# Mutating a nanobody against a spore coat protein U domain

The target is a spore coat protein U domain-containing protein from Sphingomonadales.

Target sequence: MKFSYLFIAASVAALSSTAASAQTTVSNATYVNPANPGNVGTASPTETADFTIQGTVSQACVLGAGGDLNDVNFGTIGIYADATSTVENVFTSVGPANGHTRTNLAGCNTANRMTVRKGNGVDGLVNTTNTGGYDSNVFQANIPYAIAVQYTAGAVGTLVPQASISQFQVSTNEDQDFKENAAWKSGAAFRIDISDPTKALVAGTYSDTVTVELAAI

Starting nanobody, numbered sequentially rather than by an antibody scheme: QVQLVESGGGLVQPGGSLRLSCAASGFTFSDHLMTWVRQAPGKGPEWIAVIYPKGTSFRTDSTKGRFTISRDNAKNTLYLQMTSLKPEDTALYYCAKAIYVGGEDEIDYRGPGTQVTVSS

Backbone model:
Amino acid sequence: MKFSYLFIAASVAALSSTAASAQTTVSNATYVNPANPGNVGTASPTETADFTIQGTVSQACVLGAGGDLNDVNFGTIGIYADATSTVENVFTSVGPANGHTRTNLAGCNTANRMTVRKGNGVDGLVNTTNTGGYDSNVFQANIPYAIAVQYTAGAVGTLVPQASISQFQVSTNEDQDFKENAAWKSGAAFRIDISDPTKALVAGTYSDTVTVELAAI
Amino acid sequence: QVQLVESGGGLVQPGGSLRLSCAASGFTFSDHLMTWVRQAPGKGPEWIAVIYPKGTSFRTDSTKGRFTISRDNAKNTLYLQMTSLKPEDTALYYCAKAIYVGGEDEIDYRGPGTQVTVSS
């Protein structure tokens, strides 16, 4: 222990127990802020640093599972063809019919468009099996149809919509239609209504192919 | 929440007429197809008519043009005009916000229905 008489001032302080000894002690002490290379100005009792954590989720759409969207077969389309028929109504359709198909799995994790398109457009179900010909003023070889599409989604661009039953349609005189949605996931259901045209129907098989497209936008 | 409320049913003689109404709320009525369905005692549900938002409609053959479906999108109301009523038209008539008809599990929403009784 270096018992240095640094307090020789203590004997002076004892005689100067007045204010003079206190001022001498303060004047003998100096704090020097050590220069830190690259630091200037105000000391900070708090430092912060940021780093980023990130990753990516890819856009994805799903439509159906294997075995979904079964074909819709109306079987035999009814026509007037008995002894109570008239020249005006014979071979005309007895009325419209409806069918449906569905998938338990559809949607996108991003903004999307669902489109439904008729392969034959406004002609609808087309008979390509007749080879005998017909008078087109009296008979027709097509049956127009309508489609309704239903699923559970919110509108595109909506931040907080409660997902609700959403529907759009392709009417008998339209080739296709679409609806844009926010991200959604549900089943999707398709109703088909075949019309009862006023002209007589040519014998044969009436068919079309419907394309359903679900695409990210 | 979706609500459908039918009215205009009642007792009518054969050959009479009725106009059924269905008041809709809780969804965008103008975006949806709407359907009239009937259920007679001891029978399953029978599709009567459907109307698309733009007014295209389809009806069952069993009504043979005696029934006309219509809608007023401004009033959120669906209608069924019934004429030349027959005893076999006796049923509970209800409107549905449905894409399917004829499957119990496929009807989204339906009203409680209005009774139509056709008898002498």

All structures and binding outcomes here are computed predictions, not measurements.

1. The first candidate carries Val50→Ala in the binder's CDR2, where valine rests against target Arg191. Predicted binding is worse than that of the starting design. No reliable pose emerges, but alanine is plausibly too short to reach the arginine. Val50 stays.

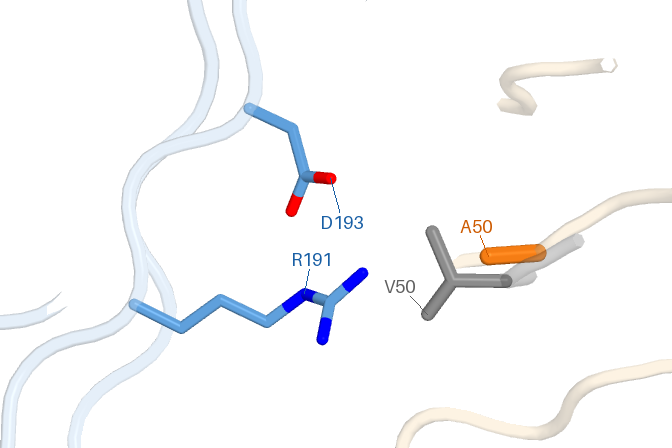
Val50→Ala near target Arg191 and Asp193, with the old side chain gray, the new one orange and target residues blue. Dashes in these pictures mark polar contacts in a single prediction; some don't hold up in repeat predictions, and the text doesn't count them.

2. Next is Phe58→Trp + Arg59→Tyr in CDR2. Phe58 lies across target Pro96, Ala146, Thr172, Asp193, Ile194 and Ser195, while Arg59 grazes Pro96. The predicted verdict is a loss. The binder cannot be placed with confidence. Tryptophan may be too bulky for this patch, though either mutation could be responsible.

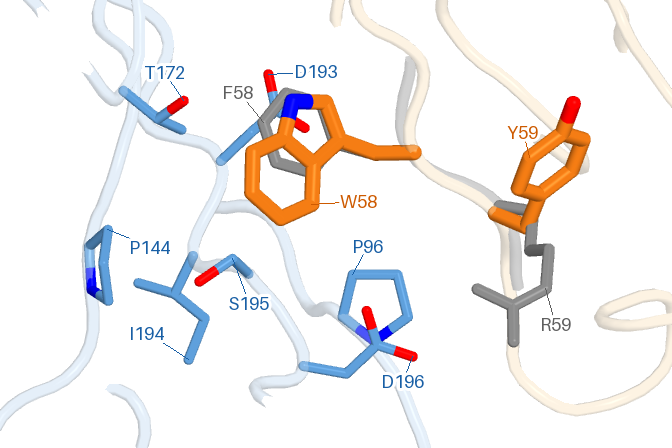
Phe58→Trp + Arg59→Tyr laid onto the earlier pose, near target Pro96, Thr172 and Asp193 through Asp196.

3. Asp108→Tyr + Tyr109→Phe alters CDR3, where Asp108 hydrogen-bonds to target Gln150 and Tyr109 has no lasting contact. With this pair, the complex is expected to be about as stable as before. Tyr108 only brushes target Ile165, and Phe109 remains unengaged. The lost hydrogen bond seems dispensable, but the pair is not kept.

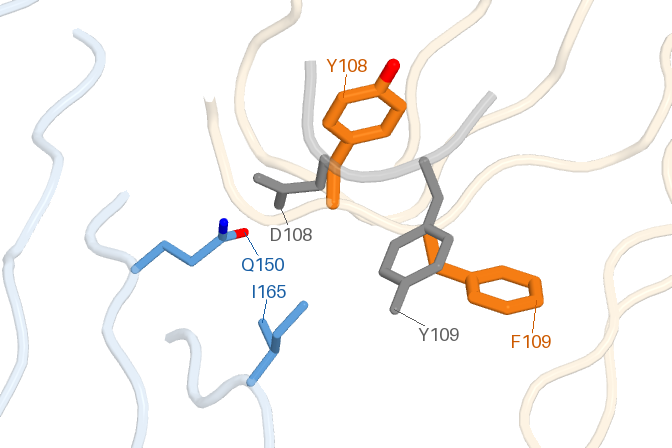
Asp108→Tyr + Tyr109→Phe with target Gln150 and Ile165.

4. Tyr100→Phe removes the hydroxyl from a CDR3 ring that leans on target His100. It leaves the nanobody an equally good binder in the prediction. The ring keeps that contact and also reaches target Ala189 and Arg191, so the hydroxyl appears unnecessary. The starting design remains the best design so far.

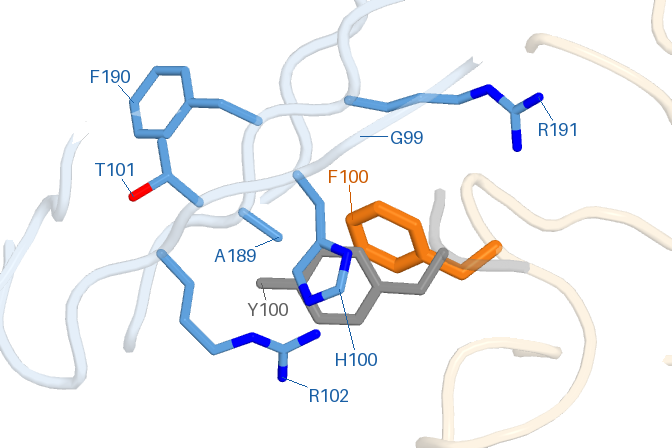
Tyr100→Phe among target residues including His100, Ala189 and Arg191.

5. In Asp31→Leu + Glu106→Tyr, two acidic residues are replaced. Asp31 in CDR1 hydrogen-bonds through its backbone to target Gln169, and Glu106 in CDR3 has no stable partner on the target. Modelled binding is worse than that of the best design so far. Without a trustworthy pose, contacts cannot explain why, and both mutations are dropped.

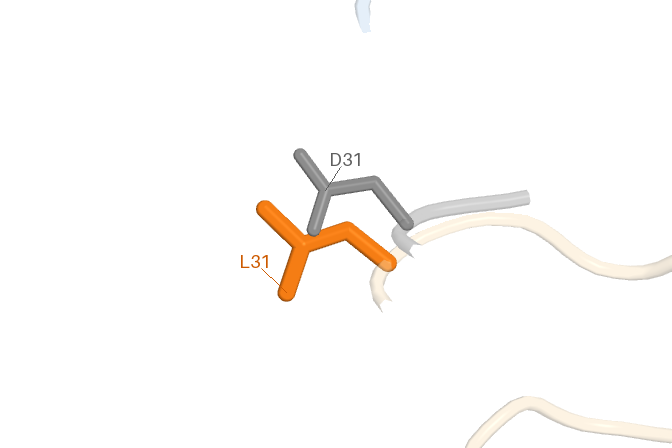
Asp31→Leu, with no target residue close enough to draw.

6. Thr56→Asp changes a CDR2 residue that lightly touches target Ser171 and Thr172. The computed verdict is a large gain. Asp56 settles against both loop residues and hydrogen-bonds to the backbone and side chain of Thr172. A carboxylate is a good hydrogen-bond acceptor, and it probably anchors this edge of the interface. The pose also shifts, rearranging contacts at binder Leu33 and Ile99, so the benefit may not all be local. This becomes the best design so far.

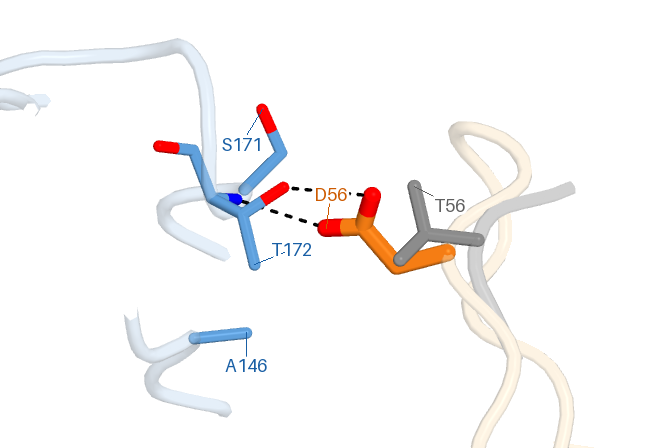
Thr56→Asp beside target Ala146, Ser171 and Thr172.

7. The next candidate is Tyr52→Thr + Val101→Gln. Tyr52 in CDR2 covers target Ala146, Ile147, Ala148 and Gln169 and hydrogen-bonds to Asp193. Val101 in CDR3 touches target Gln150 and makes a backbone hydrogen bond to Arg102. With both mutations, the complex is predicted to be far less stable, and they are discarded. No dependable pose is found. Threonine could hardly span the strand surface that tyrosine covers, although Gln101 may share the blame.

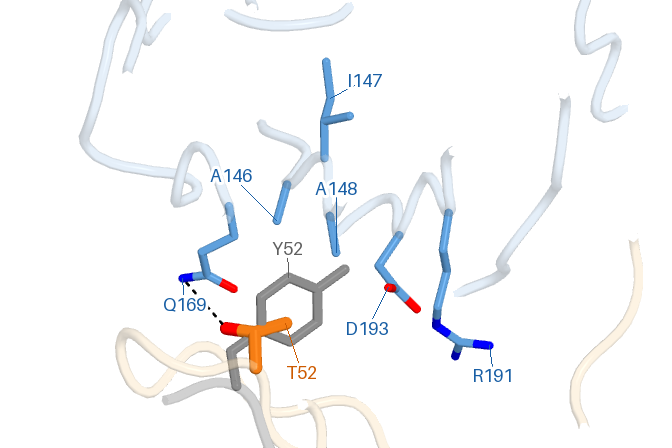
Tyr52→Thr with target Ala146 through Ala148, Gln169, Arg191 and Asp193.

8. Gly103→Glu adds a side chain where CDR3 skims target His100 and Arg102. The mutation leaves the nanobody a stronger predicted binder and is carried forward. Glu103 makes no persistent target contact in this model, so direct contacts do not explain the gain. The effect may be indirect, since CDR1 readjusts: binder His32 reaches target Ile165, and binder Leu33 regains a backbone hydrogen bond to target Gln167.

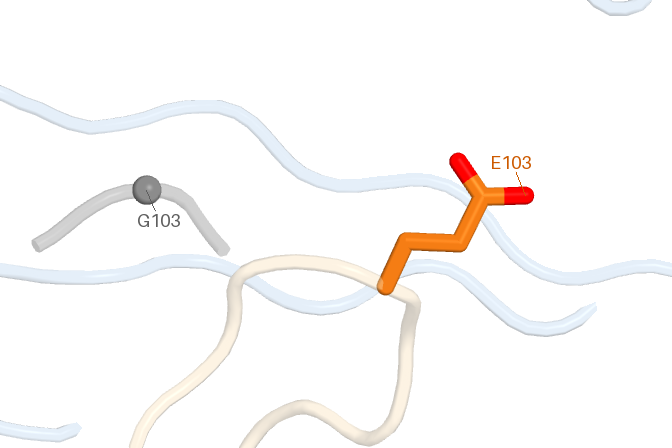
Gly103→Glu, with the old binder laid onto the new pose and no target residue close enough to draw.

9. Glu104→Arg reverses the charge of a CDR3 residue with no steady hold on the target. Predicted binding falls below that of the best design so far, and Glu104 stays. Arg104 just grazes target His100, while binder Val50 loses its contact with target Arg191. A positive charge may be unwelcome near a surface bearing Arg102 and Arg191.

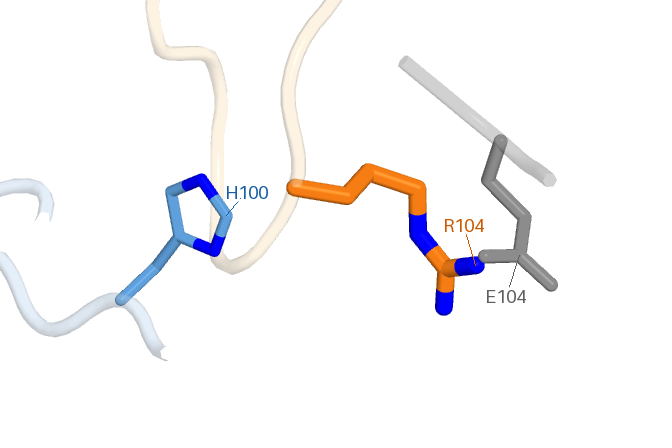
Glu104→Arg near target His100, with the old binder laid onto the new pose.

10. His32→Phe + Tyr100→Phe spans two loops. His32 in CDR1 sits against target Ile165 and Gln167, and Tyr100 now touches target Gly99 and His100. The modelled verdict is a gain, and both are kept. Phe32 retains the histidine's partners. Phe100 lies on target Ala148, Gln150, Ala189 and Arg191, with a backbone hydrogen bond to Gln150. Less polar rings may suit these partly nonpolar patches. However, Tyr100→Phe alone is neutral in the starting design, so the gain could come from Phe32, the combination or the changed background.

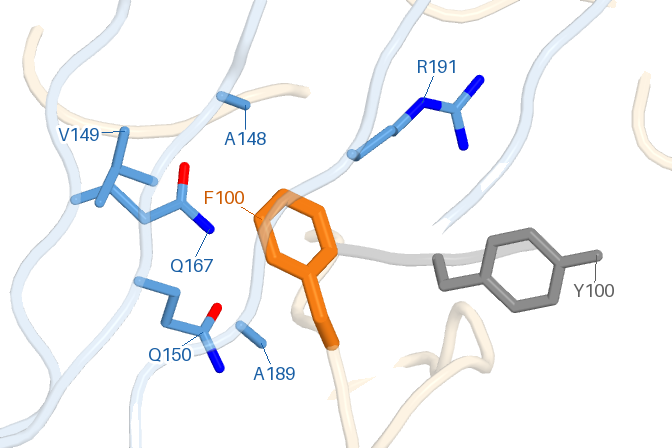
Tyr100→Phe near target Ala148, Gln150, Ala189 and Arg191, with the old binder laid onto the new pose.

11. Asp56→Ser shortens the residue that contacts target Ser171 and bonds to both the backbone and side chain of Thr172. If the binder takes this mutation, the complex is expected to be less stable. Ser56 keeps only the bond to the threonine side chain, the pose shifts, and binder Arg59 loses a salt bridge to target Asp196. Serine and threonine both trail aspartate, suggesting that a hydroxyl cannot grip this loop as a carboxylate does. Asp56 stays.

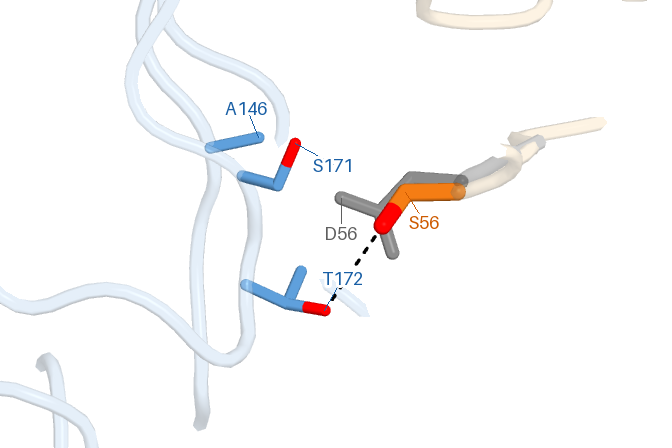
Asp56→Ser beside target Ala146, Ser171 and Thr172.

12. Ala98→Val + Glu103→Tyr changes CDR3. The backbone of Ala98 hydrogen-bonds to target Gln167, and Glu103 by now rests on target His100, Thr101 and Arg102. The pair leaves the nanobody a stronger binder by prediction and is adopted. Val98 keeps the backbone bond, while Tyr103 covers the same stretch as the glutamate and adds a backbone hydrogen bond to target His100. Closer pairing with that strand may help, as may valine's preference for an extended backbone, but neither mutation is tested alone.

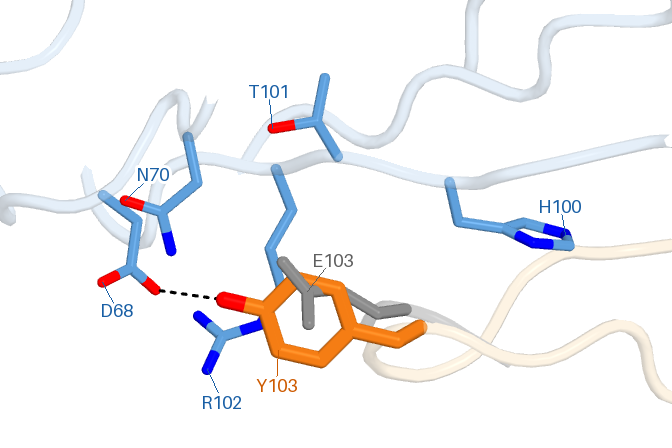
Glu103→Tyr with target Asp68, Asn70 and His100 through Arg102.

13. Tyr103→Asn puts a small amide in place of the ring lying along target His100, Thr101 and Arg102. Computed binding is on par with that of the best design so far, which keeps Tyr103. Asn103 preserves the backbone bond to target His100, loses contact with Thr101 and hydrogen-bonds to Arg102. A polar contact can apparently stand in for aromatic packing here.

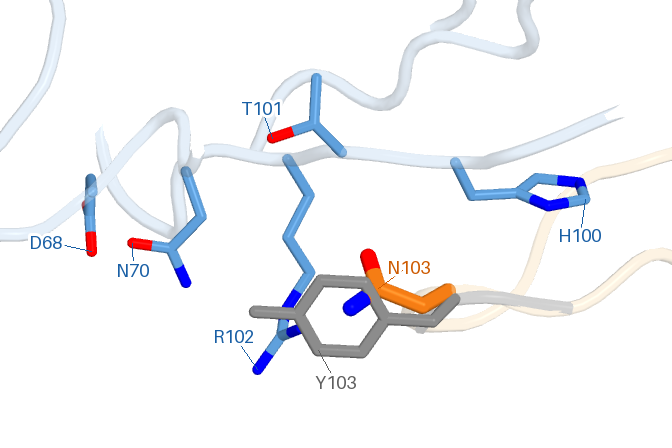
Tyr103→Asn with target Asp68, Asn70 and His100 through Arg102.

14. In Phe32→Leu + Asp108→Gln, the original ring contacts target Ile165 and Gln167, while the aspartate only brushes Ile165. The predicted verdict is a loss, and neither is kept. Leu32 no longer reaches Ile165, Gln108 remains peripheral, and binder Asp31 loses a salt bridge to target Lys179. Reduced packing at position 32 is the likelier cause, though it is not isolated.

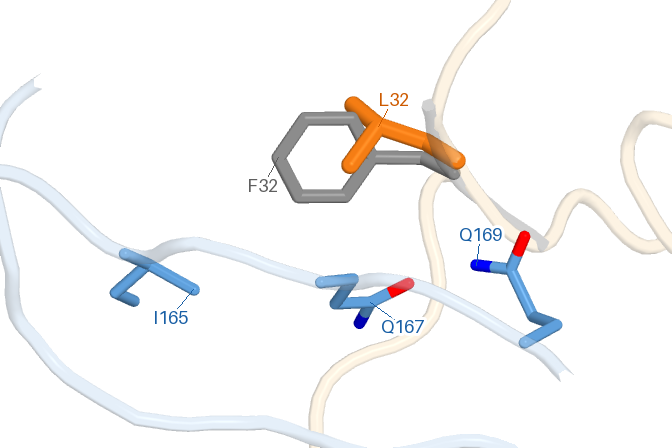
Phe32→Leu beside target Ile165, Gln167 and Gln169.

15. Phe58→Leu + Tyr103→His replaces two aromatic residues. Phe58 spans target Pro96, Ala146 and Asp193 through Ser195, and Tyr103 lines target His100 through Arg102. With these mutations, the modelled complex is far less stable, so they are rejected. His103 preserves the tyrosine's contacts, whereas Leu58 holds only Pro96 and Asp193. This points to the smaller side chain at position 58 without proving it responsible.

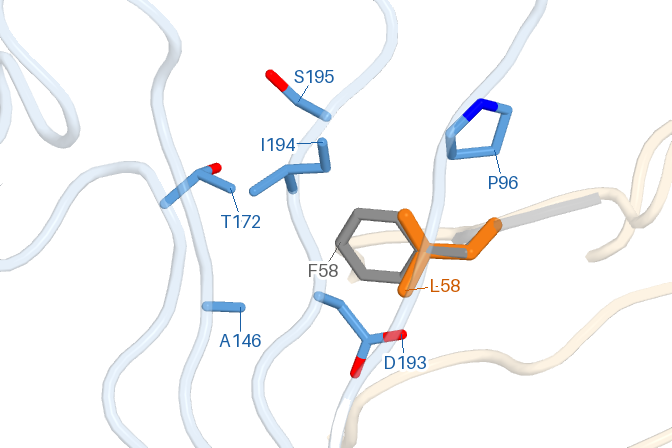
Phe58→Leu with target Pro96, Ala146, Thr172 and Asp193 through Ser195.

The best design overall is candidate 12, which is predicted to bind far better than the start, with a confidently modelled interface. It carries His32→Phe + Thr56→Asp + Ala98→Val + Tyr100→Phe + Gly103→Tyr.

Final sequence: QVQLVESGGGLVQPGGSLRLSCAASGFTFSDFLMTWVRQAPGKGPEWIAVIYPKGDSFRTDSTKGRFTISRDNAKNTLYLQMTSLKPEDTALYYCAKVIFVGYEDEIDYRGPGTQVTVSS

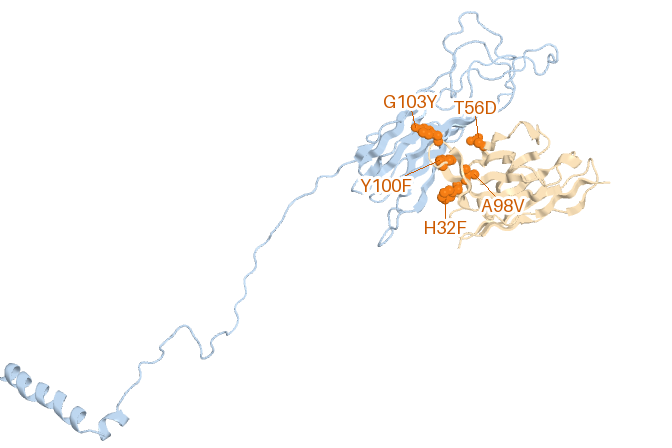
The final complex, with the target pale blue, the binder pale orange and side chains that differ from the start as orange spheres.

Against this target, the predictions favor aromatic rings laid across its strands, with polar anchors on the neighboring loops. In the binder's CDR2, that means Tyr52 over target Ala146 through Ala148, Phe58 by target Pro96, and valine rather than alanine at position 50. The clearest single preference is Asp56, which hydrogen-bonds to target Thr172.

Elsewhere, the predictions favor binder Phe32 against target Ile165, together with binder Phe100 over target Ala148 and Ala189. Binder positions 31, 33, 98, 100 and 103 contribute backbone hydrogen bonds, and position 103 accepts tyrosine or asparagine about equally. The models argue against serine or threonine at 56 and arginine at 104. On the less certain evidence of paired mutations, they also discourage replacing the rings at 32, 52 and 58 with smaller side chains, or enlarging the one at 58.